The target was a DUF2442 domain-containing protein from unclassified Candidatus Hydrogenedentes.

Target sequence: MIRIVEAKAHDDYTVSLVFEDGVQGVVDLSHLKDKGLFHAWSDKTFFLSLQLGGDGALRWGEDIEICPDALYLRVTGKTPEDLFSIPIPETTHA

Starting nanobody, numbered sequentially along the chain: QVQLQESGGGLVQAGGSLRLSCAASGSNFDTNAMGWYRQAPGKQREFVAISYGRRTKDAGSVKGRFTISRDNAKNTVYLQMNSLEPEDTAVYYCNVSEGLLRYWGQGTQVTVSA

Predicted complex (target, then binder):
Amino acid sequence: MIRIVEAKAHDDYTVSLVFEDGVQGVVDLSHLKDKGLFHAWSDKTFFLSLQLGGDGALRWGEDIEICPDALYLRVTGKTPEDLFSIPIPETTHA
Amino acid sequence: QVQLQESGGGLVQAGGSLRLSCAASGSNFDTNAMGWYRQAPGKQREFVAISYGRRTKDAGSVKGRFTISRDNAKNTVYLQMNSLEPEDTAVYYCNVSEGLLRYWGQGTQVTVSA
Repeated sequence: MIRIVEAKAHDDYTVSLVFEDGVQGVVDLSHLKDKGLFHAWSDKTFFLSLQLGGDGALRWGEDIEICPDALYLRVTGKTPEDLFSIPIPETTHA
Repeated sequence: QVQLQESGGGLVQAGGSLRLSCAASGSNFDTNAMGWYRQAPGKQREFVAISYGRRTKDAGSVKGRFTISRDNAKNTVYLQMNSLEPEDTAVYYCNVSEGLLRYWGQGTQVTVSA
């Protein structure tokens, strides 16, 4: 639902984020780097290669996509119920 | 790994209805978000509907015509599409979010003829 408009990965396994509603924050992902698909982040160059997808999600390669809504909750401390009160912008044509 | 299987797409005349299904396996989905997106040729993938717990939300472009529902015992999400119009023609993708990760199905084609 919510979209990330800016993202940057850092050497300490944190990611700086800006959401489309102007919310900003940093999330610490270091605790995941050895778990499941996130094991690929053990290569720090790969972690730093973070891409922001056109749908506002974070991507690493073809297999890792992180949900923007999940990151928004972590940055804001809000509950999942709060997400349903946030307006979803209509799809804009470029 | 979560695996998603969509079904129910096809060709339908304008004004008709379709029901899409998406079965999920490989995780417990009682607390996960499940949803539907669509992508028409030459356009970006667009949000259609989401279900999380007892709550649902749909895109304004489909408001009142599409209804998302889920059956947690079957780990399945549904999209009931009514009053279909040619502009609803797209590949429809289901997704599931588990923890931070978001997973996508392969997509099912919906084609609405005038």

The structures and binding outcomes below were all computed, and none was measured.

## Mutant 1: R102L

In the binder's CDR3, Arg102 formed salt bridges with target Asp55 and Glu65, lay against Glu65 and Cys67, and shared a backbone hydrogen bond with Glu65. The swap to leucine was predicted to be a severe downgrade to binding. No reliable bound arrangement emerged, probably because leucine could not pair with the acidic side chains. The starting design remained the current lead.

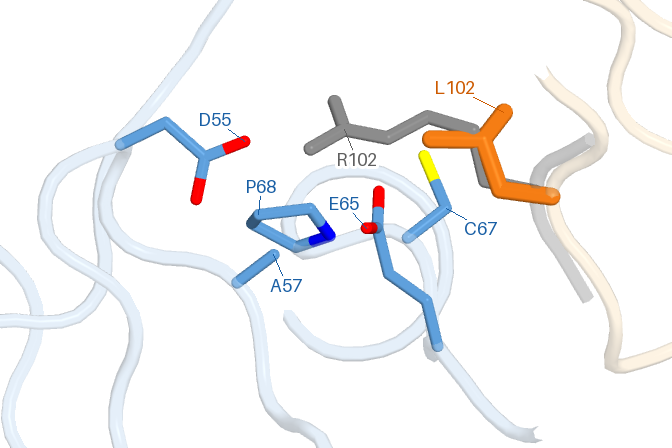
R102L overlaid on the earlier pose, with the old side chain gray, the new one orange, and target residues, including Asp55, Glu65 and Cys67, blue. Dashes in these pictures mark polar contacts in a single prediction; the text goes by what most predictions agree on, which may be fewer bonds.

## Mutant 2: L101Y

Its CDR3 neighbor Leu101 rested against target Phe38. With tyrosine there, predicted engagement was badly impaired, and the swap was dropped. Again the complex could not be modeled with confidence. The larger ring and its polar hydroxyl may have fitted poorly into this hydrophobic site.

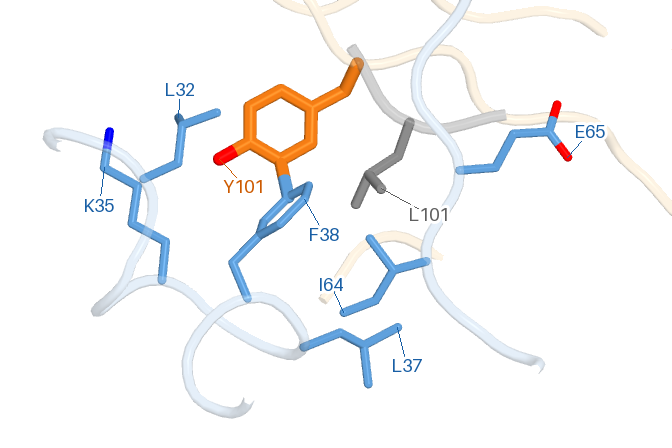
L101Y beside target Leu37, Phe38 and Ile64.

## Mutant 3: R55L

Arg55 in CDR2 touched target Glu81 and Phe84 and formed a salt bridge with Glu81. Leucine was computed to stabilize the complex, and this mutant became the current lead. Leu55 gave up the salt bridge but kept touching both residues and added Pro80. Covering the nonpolar proline and phenylalanine rings was apparently worth more than the charge pair.

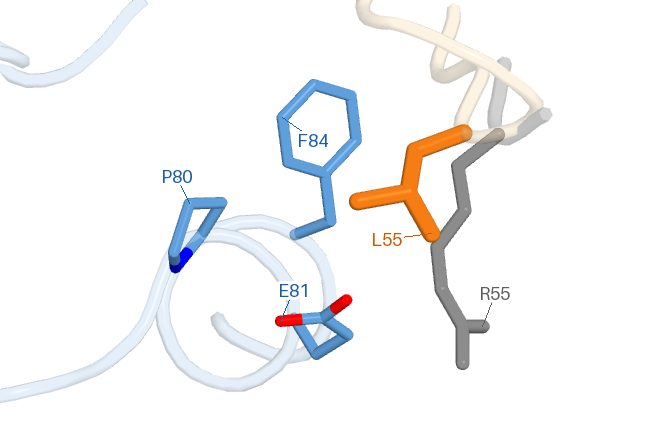
R55L beside target Pro80, Glu81 and Phe84.

## Mutant 4: N28S

Asn28 in CDR1 had no lasting contact with the target. Serine left predicted binding essentially untouched and was not kept. It made no stable contact either, as might be expected of an exchange between small polar residues away from the interface.

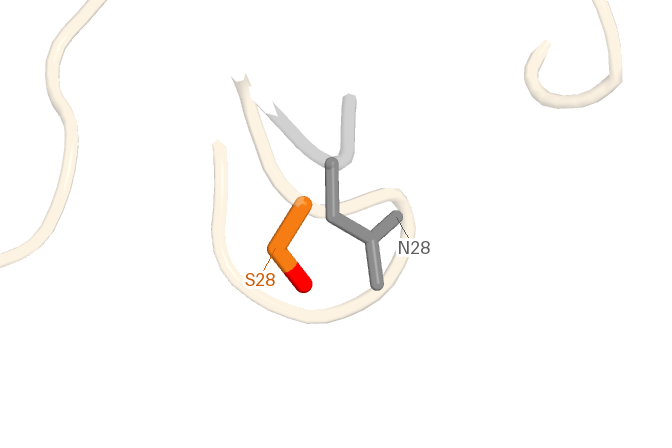
N28S, with no target residue near enough to draw.

## Mutant 5: K57F

Lys57 in CDR2 lay along target Met1, Phe84 and Ile88 and hydrogen-bonded to the backbone of Phe84 and Ile86. Modeled as phenylalanine, it appeared to impair binding greatly, so lysine stayed. The pose shifted, and the ring met target Pro80, Glu81, Phe84 and Ile86 without making those hydrogen bonds. Binder Tyr37 traded its hydrogen bond to Met1 for simple contact, while binder Phe47 lost Ile88 and Ile50 lost Met1. Lysine's flexible chain and hydrogen-donating tip probably helped hold this side of the interface in register.

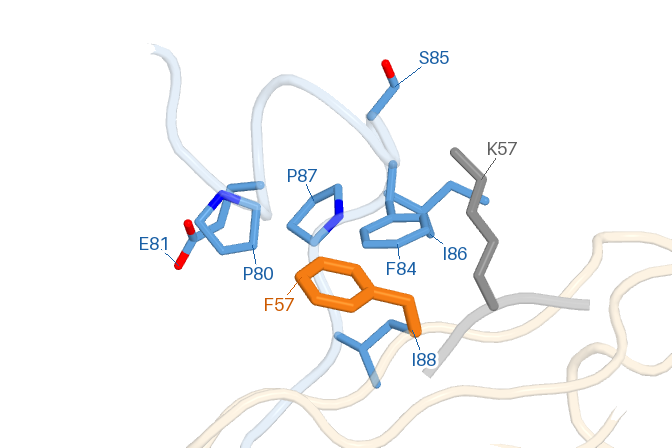
K57F near target Phe84, Ile86 and Ile88.

## Mutant 6: Y103S

Tyr103 in CDR3 only grazed target Leu37. Serine was predicted to be a neutral swap and was set aside. It made no consistent target contact, suggesting that the ring had contributed little.

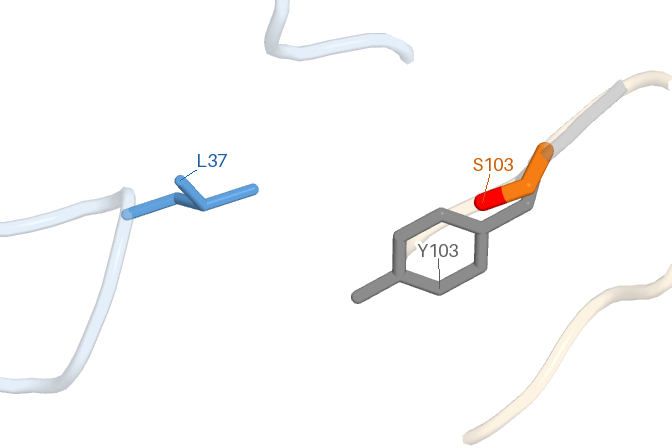
Y103S near target Leu37.

## Mutant 7: L100M

Leu100 in CDR3 touched target Ile66 and Arg74 and shared a backbone hydrogen bond with Cys67. With methionine, predicted engagement was preserved, and the current lead stood. Met100 kept the hydrogen bond and Ile66, and reached target Leu29 and Leu71 in place of Arg74. One set of largely nonpolar contacts seemed as good as the other.

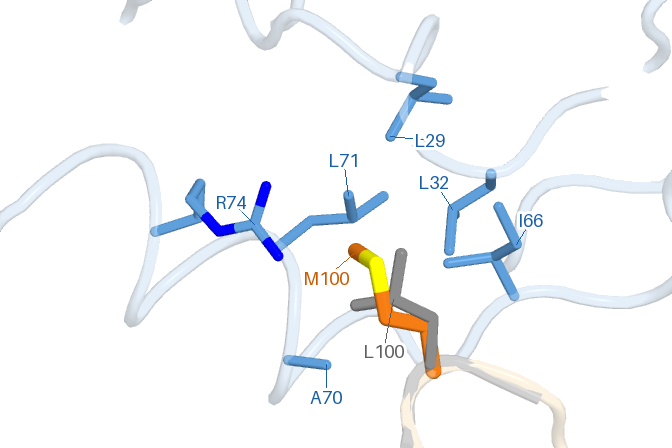
L100M among target Leu29, Ile66, Leu71 and Arg74.

## Mutant 8: L55Y

Binder Leu55 covered target Pro80, Glu81 and Phe84. Tyrosine destabilized the computed complex and was not adopted. It hydrogen-bonded to Glu81 and still touched Phe84 but lost Pro80, and binder Lys57 lost its hydrogen bond to the Phe84 backbone. The new polar contact apparently did not repay these losses.

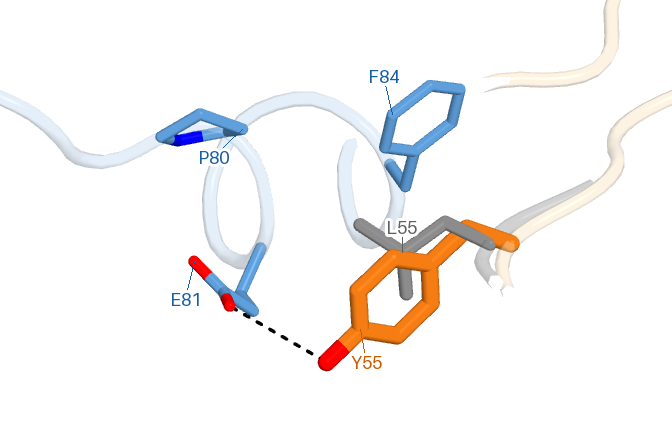
L55Y beside target Pro80, Glu81 and Phe84.

## Mutant 9: L55I

The same leucine, spanning target Pro80, Glu81 and Phe84, was next replaced by isoleucine. Predicted binding was compromised, so leucine stayed. Ile55 touched only Glu81, while target Met1 lost its hydrogen bond from binder Tyr37 and its contact with Lys57. The isomers are similarly hydrophobic, so shape was the likely cause: isoleucine branches closer to the backbone.

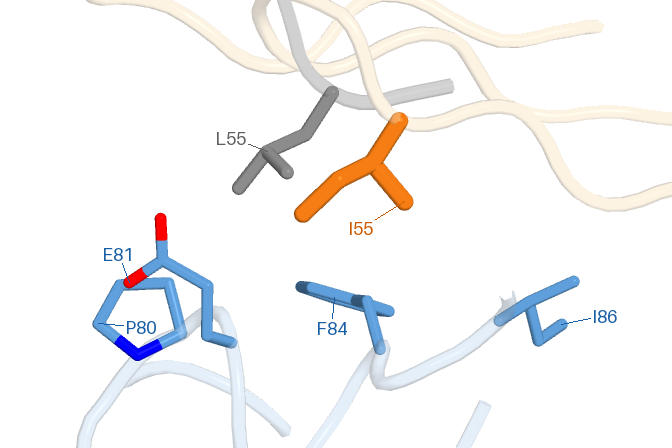
L55I near target Pro80, Glu81, Phe84 and Ile86.

## Mutant 10: F29V

Phe29 in CDR1 made no persistent target contact. Valine appeared to enhance binding in the model, and the current lead now carried F29V/R55L. Val29 also stayed clear of the target, so the contacts did not explain the gain.

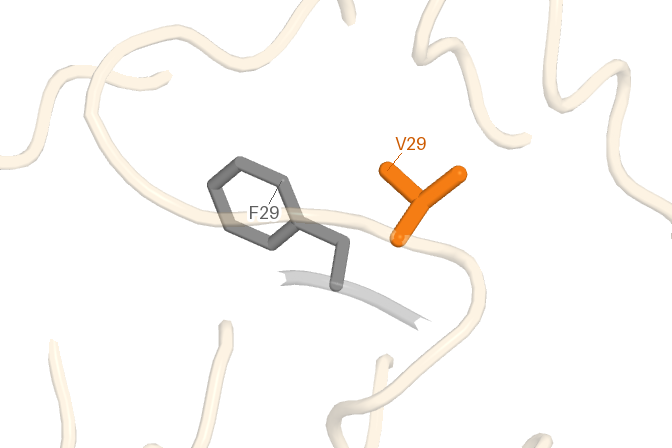
F29V, with no target residue near enough to draw.

## Mutant 11: A33F

Ala33, also in CDR1, had no regular contact with the target. Phenylalanine was a predicted upgrade to binding and joined the current lead. Its ring nestled against target Asp69, Ala70, Leu73, Leu83 and Phe84. Binder Ile50 also gained Asp69, and Leu100 gained Ala70 and Leu71. The ring probably filled a mostly hydrophobic space between target helices that alanine had been too short to reach.

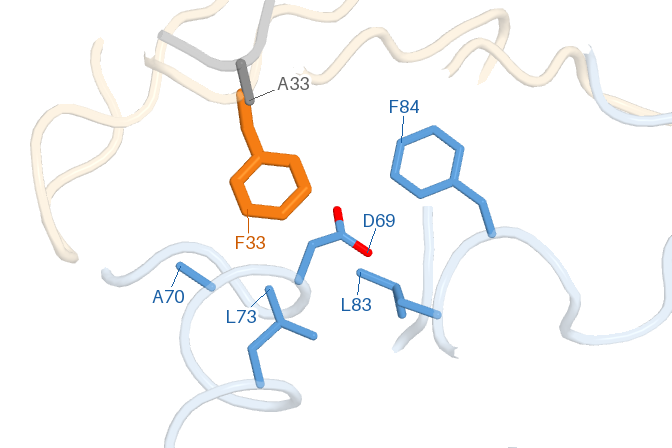
A33F among target Asp69, Ala70, Leu73, Leu83 and Phe84.

## Mutant 12: L55Y

Tyrosine was tried again at binder position 55, now alongside Val29 and Phe33, with leucine still covering target Pro80, Glu81 and Phe84. Predicted engagement was about the same, and leucine was retained. This time tyrosine kept the whole patch, including Pro80, which may explain why it carried no penalty. The effect of a swap could thus depend on the rest of the binder.

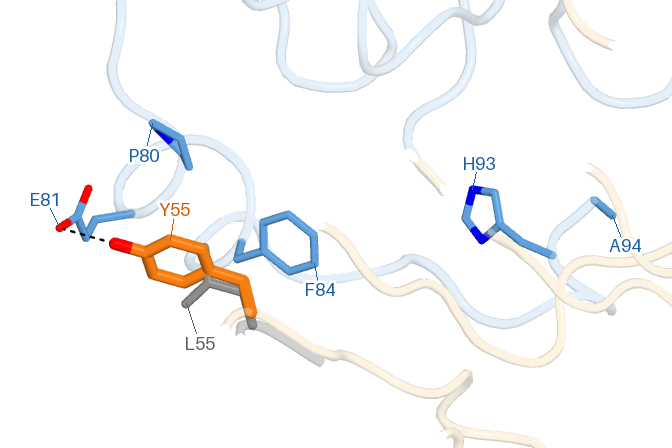
L55Y in the Phe33-containing binder, beside target Pro80, Glu81 and Phe84.

## Mutant 13: L100G

Binder Leu100 now touched target Ile66, Ala70 and Leu71, with its backbone still hydrogen-bonded to Cys67. Glycine left the computed stability of the complex roughly unchanged and was not carried forward. Gly100 merely brushed target Phe38, Glu65 and Ile66, and the hydrogen bond was no longer seen. Contact with Cys67 passed from binder Ser97 to Phe33. Like the methionine result, this suggested a tolerant position, however well buried leucine had looked.

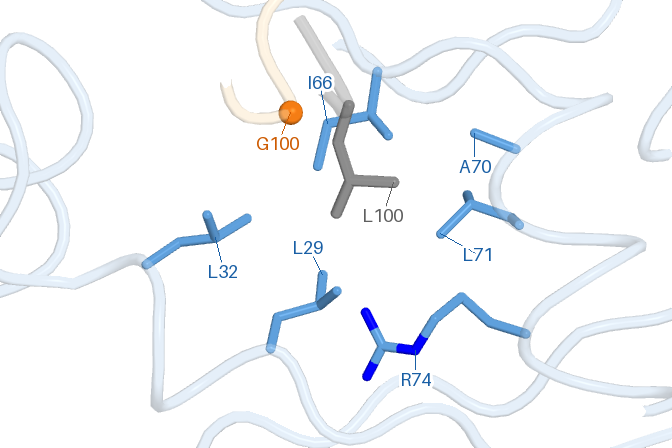
L100G near target Ile66, Ala70 and Leu71.

## Mutant 14: S97D

Ser97 in CDR3 sat against target Cys67. Aspartate weakened predicted binding, so serine stayed. Asp97 still touched Cys67, but binder Phe33, Ile50 and Leu100 lost target Ala70, Asp69 and Ile66, respectively. The larger side chain may have disturbed its neighbors, and its negative charge may have been unwelcome on this acidic surface.

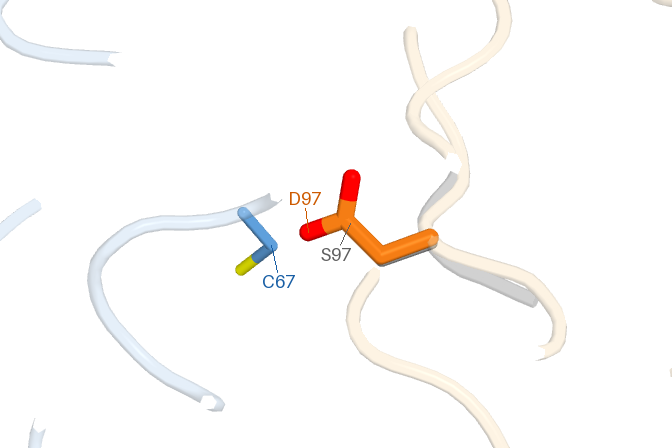
S97D beside target Cys67.

## Mutant 15: S97Q

The same serine beside target Cys67 was then changed to glutamine. In the model this appeared to impair binding severely, and the current lead stood. Gln97 reached Cys67 and Ala70, but binder Phe33 lost Asp69 and Ala70, and Ile50 lost Asp69. New contacts from Phe33 to target Pro80 and from Leu100 to target Leu32 did not compensate. Since glutamine is uncharged, crowding was the simplest explanation for both results at this position.

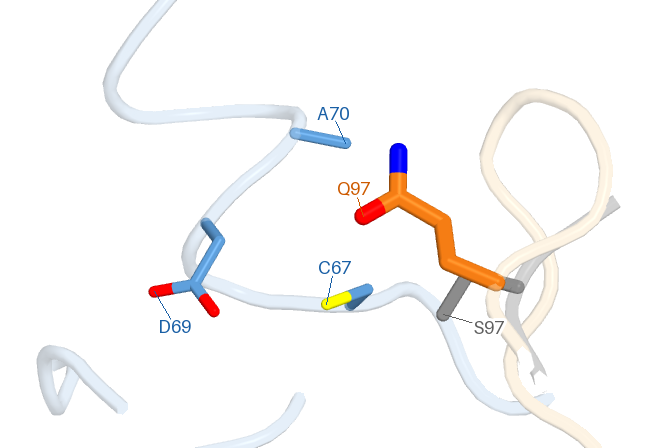
S97Q near target Cys67, Asp69 and Ala70.

## Mutant 16: L55R

Binder Leu55, lying over target Pro80, Glu81 and Phe84, was returned to the original arginine. This was a predicted downgrade and was discarded. Arg55 touched only Phe84 and did not restore the salt bridge. Binder Phe33 gained Pro80 but lost Asp69 and Ala70, and Ile50 lost Asp69. Across the swaps at position 55, the better outcomes went with covering Pro80 and Phe84 together.

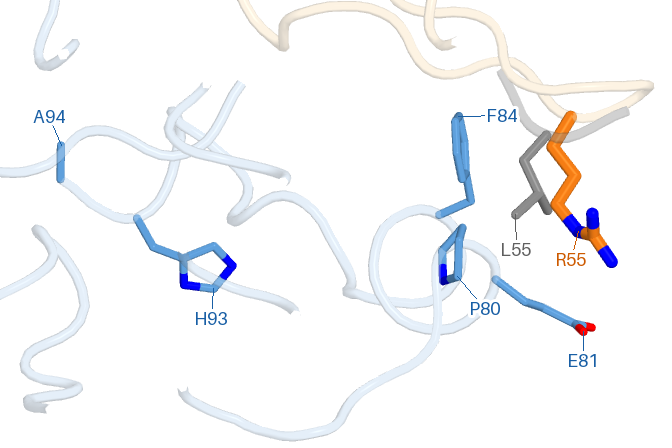
L55R near target Pro80, Glu81 and Phe84.

## Mutant 17: R54P

Arg54 in CDR2 had no sustained target contact. With proline, engagement was predicted to be preserved, and the swap was not kept. Pro54 also stayed off the target, and the loop seemed to tolerate both the lost charge and the stiffer backbone.

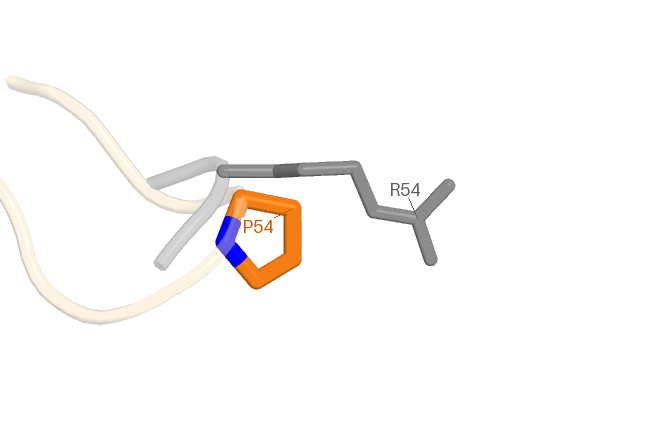
R54P, with no target residue near enough to draw.

## The resulting design

The best design overall was F29V/A33F/R55L. It was predicted to bind far better than the starting nanobody, and its interface was modeled with confidence.

Final sequence: QVQLQESGGGLVQAGGSLRLSCAASGSNVDTNFMGWYRQAPGKQREFVAISYGRLTKDAGSVKGRFTISRDNAKNTVYLQMNSLEPEDTAVYYCNVSEGLLRYWGQGTQVTVSA

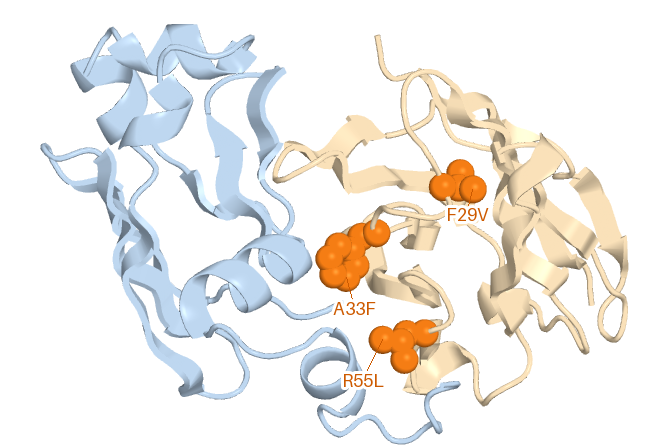
The whole final complex, with the target pale blue, the binder pale orange, and the changed side chains as orange spheres.

## What the target wanted

In CDR3, the predictions favored arginine at binder position 102, paired with target Asp55 and Glu65, and leucine at 101, against target Leu37, Phe38 and Ile64. Position 97 did best with a small serine beside target Cys67.

Around target Phe84, they favored phenylalanine at binder position 33 to fill the hydrophobic space, leucine at 55 to reach Pro80, and lysine at 57 to hydrogen-bond to the target backbone. Binder Tyr37, Phe47, Ile50, Tyr52 and Trp104 also lined the interface but were never varied. Valine was preferred at 29 for no evident reason, while positions 28, 54, 100 and 103 tolerated the swaps tried.

The changes to avoid, according to the predictions, were removing the charge at 102, placing aromatic rings at 57 or 101, enlarging 97, and using isoleucine or arginine at 55, where tyrosine at best matched leucine. Added bulk helped where it appeared to fill vacant nonpolar space, and tended to hurt where it displaced existing contacts.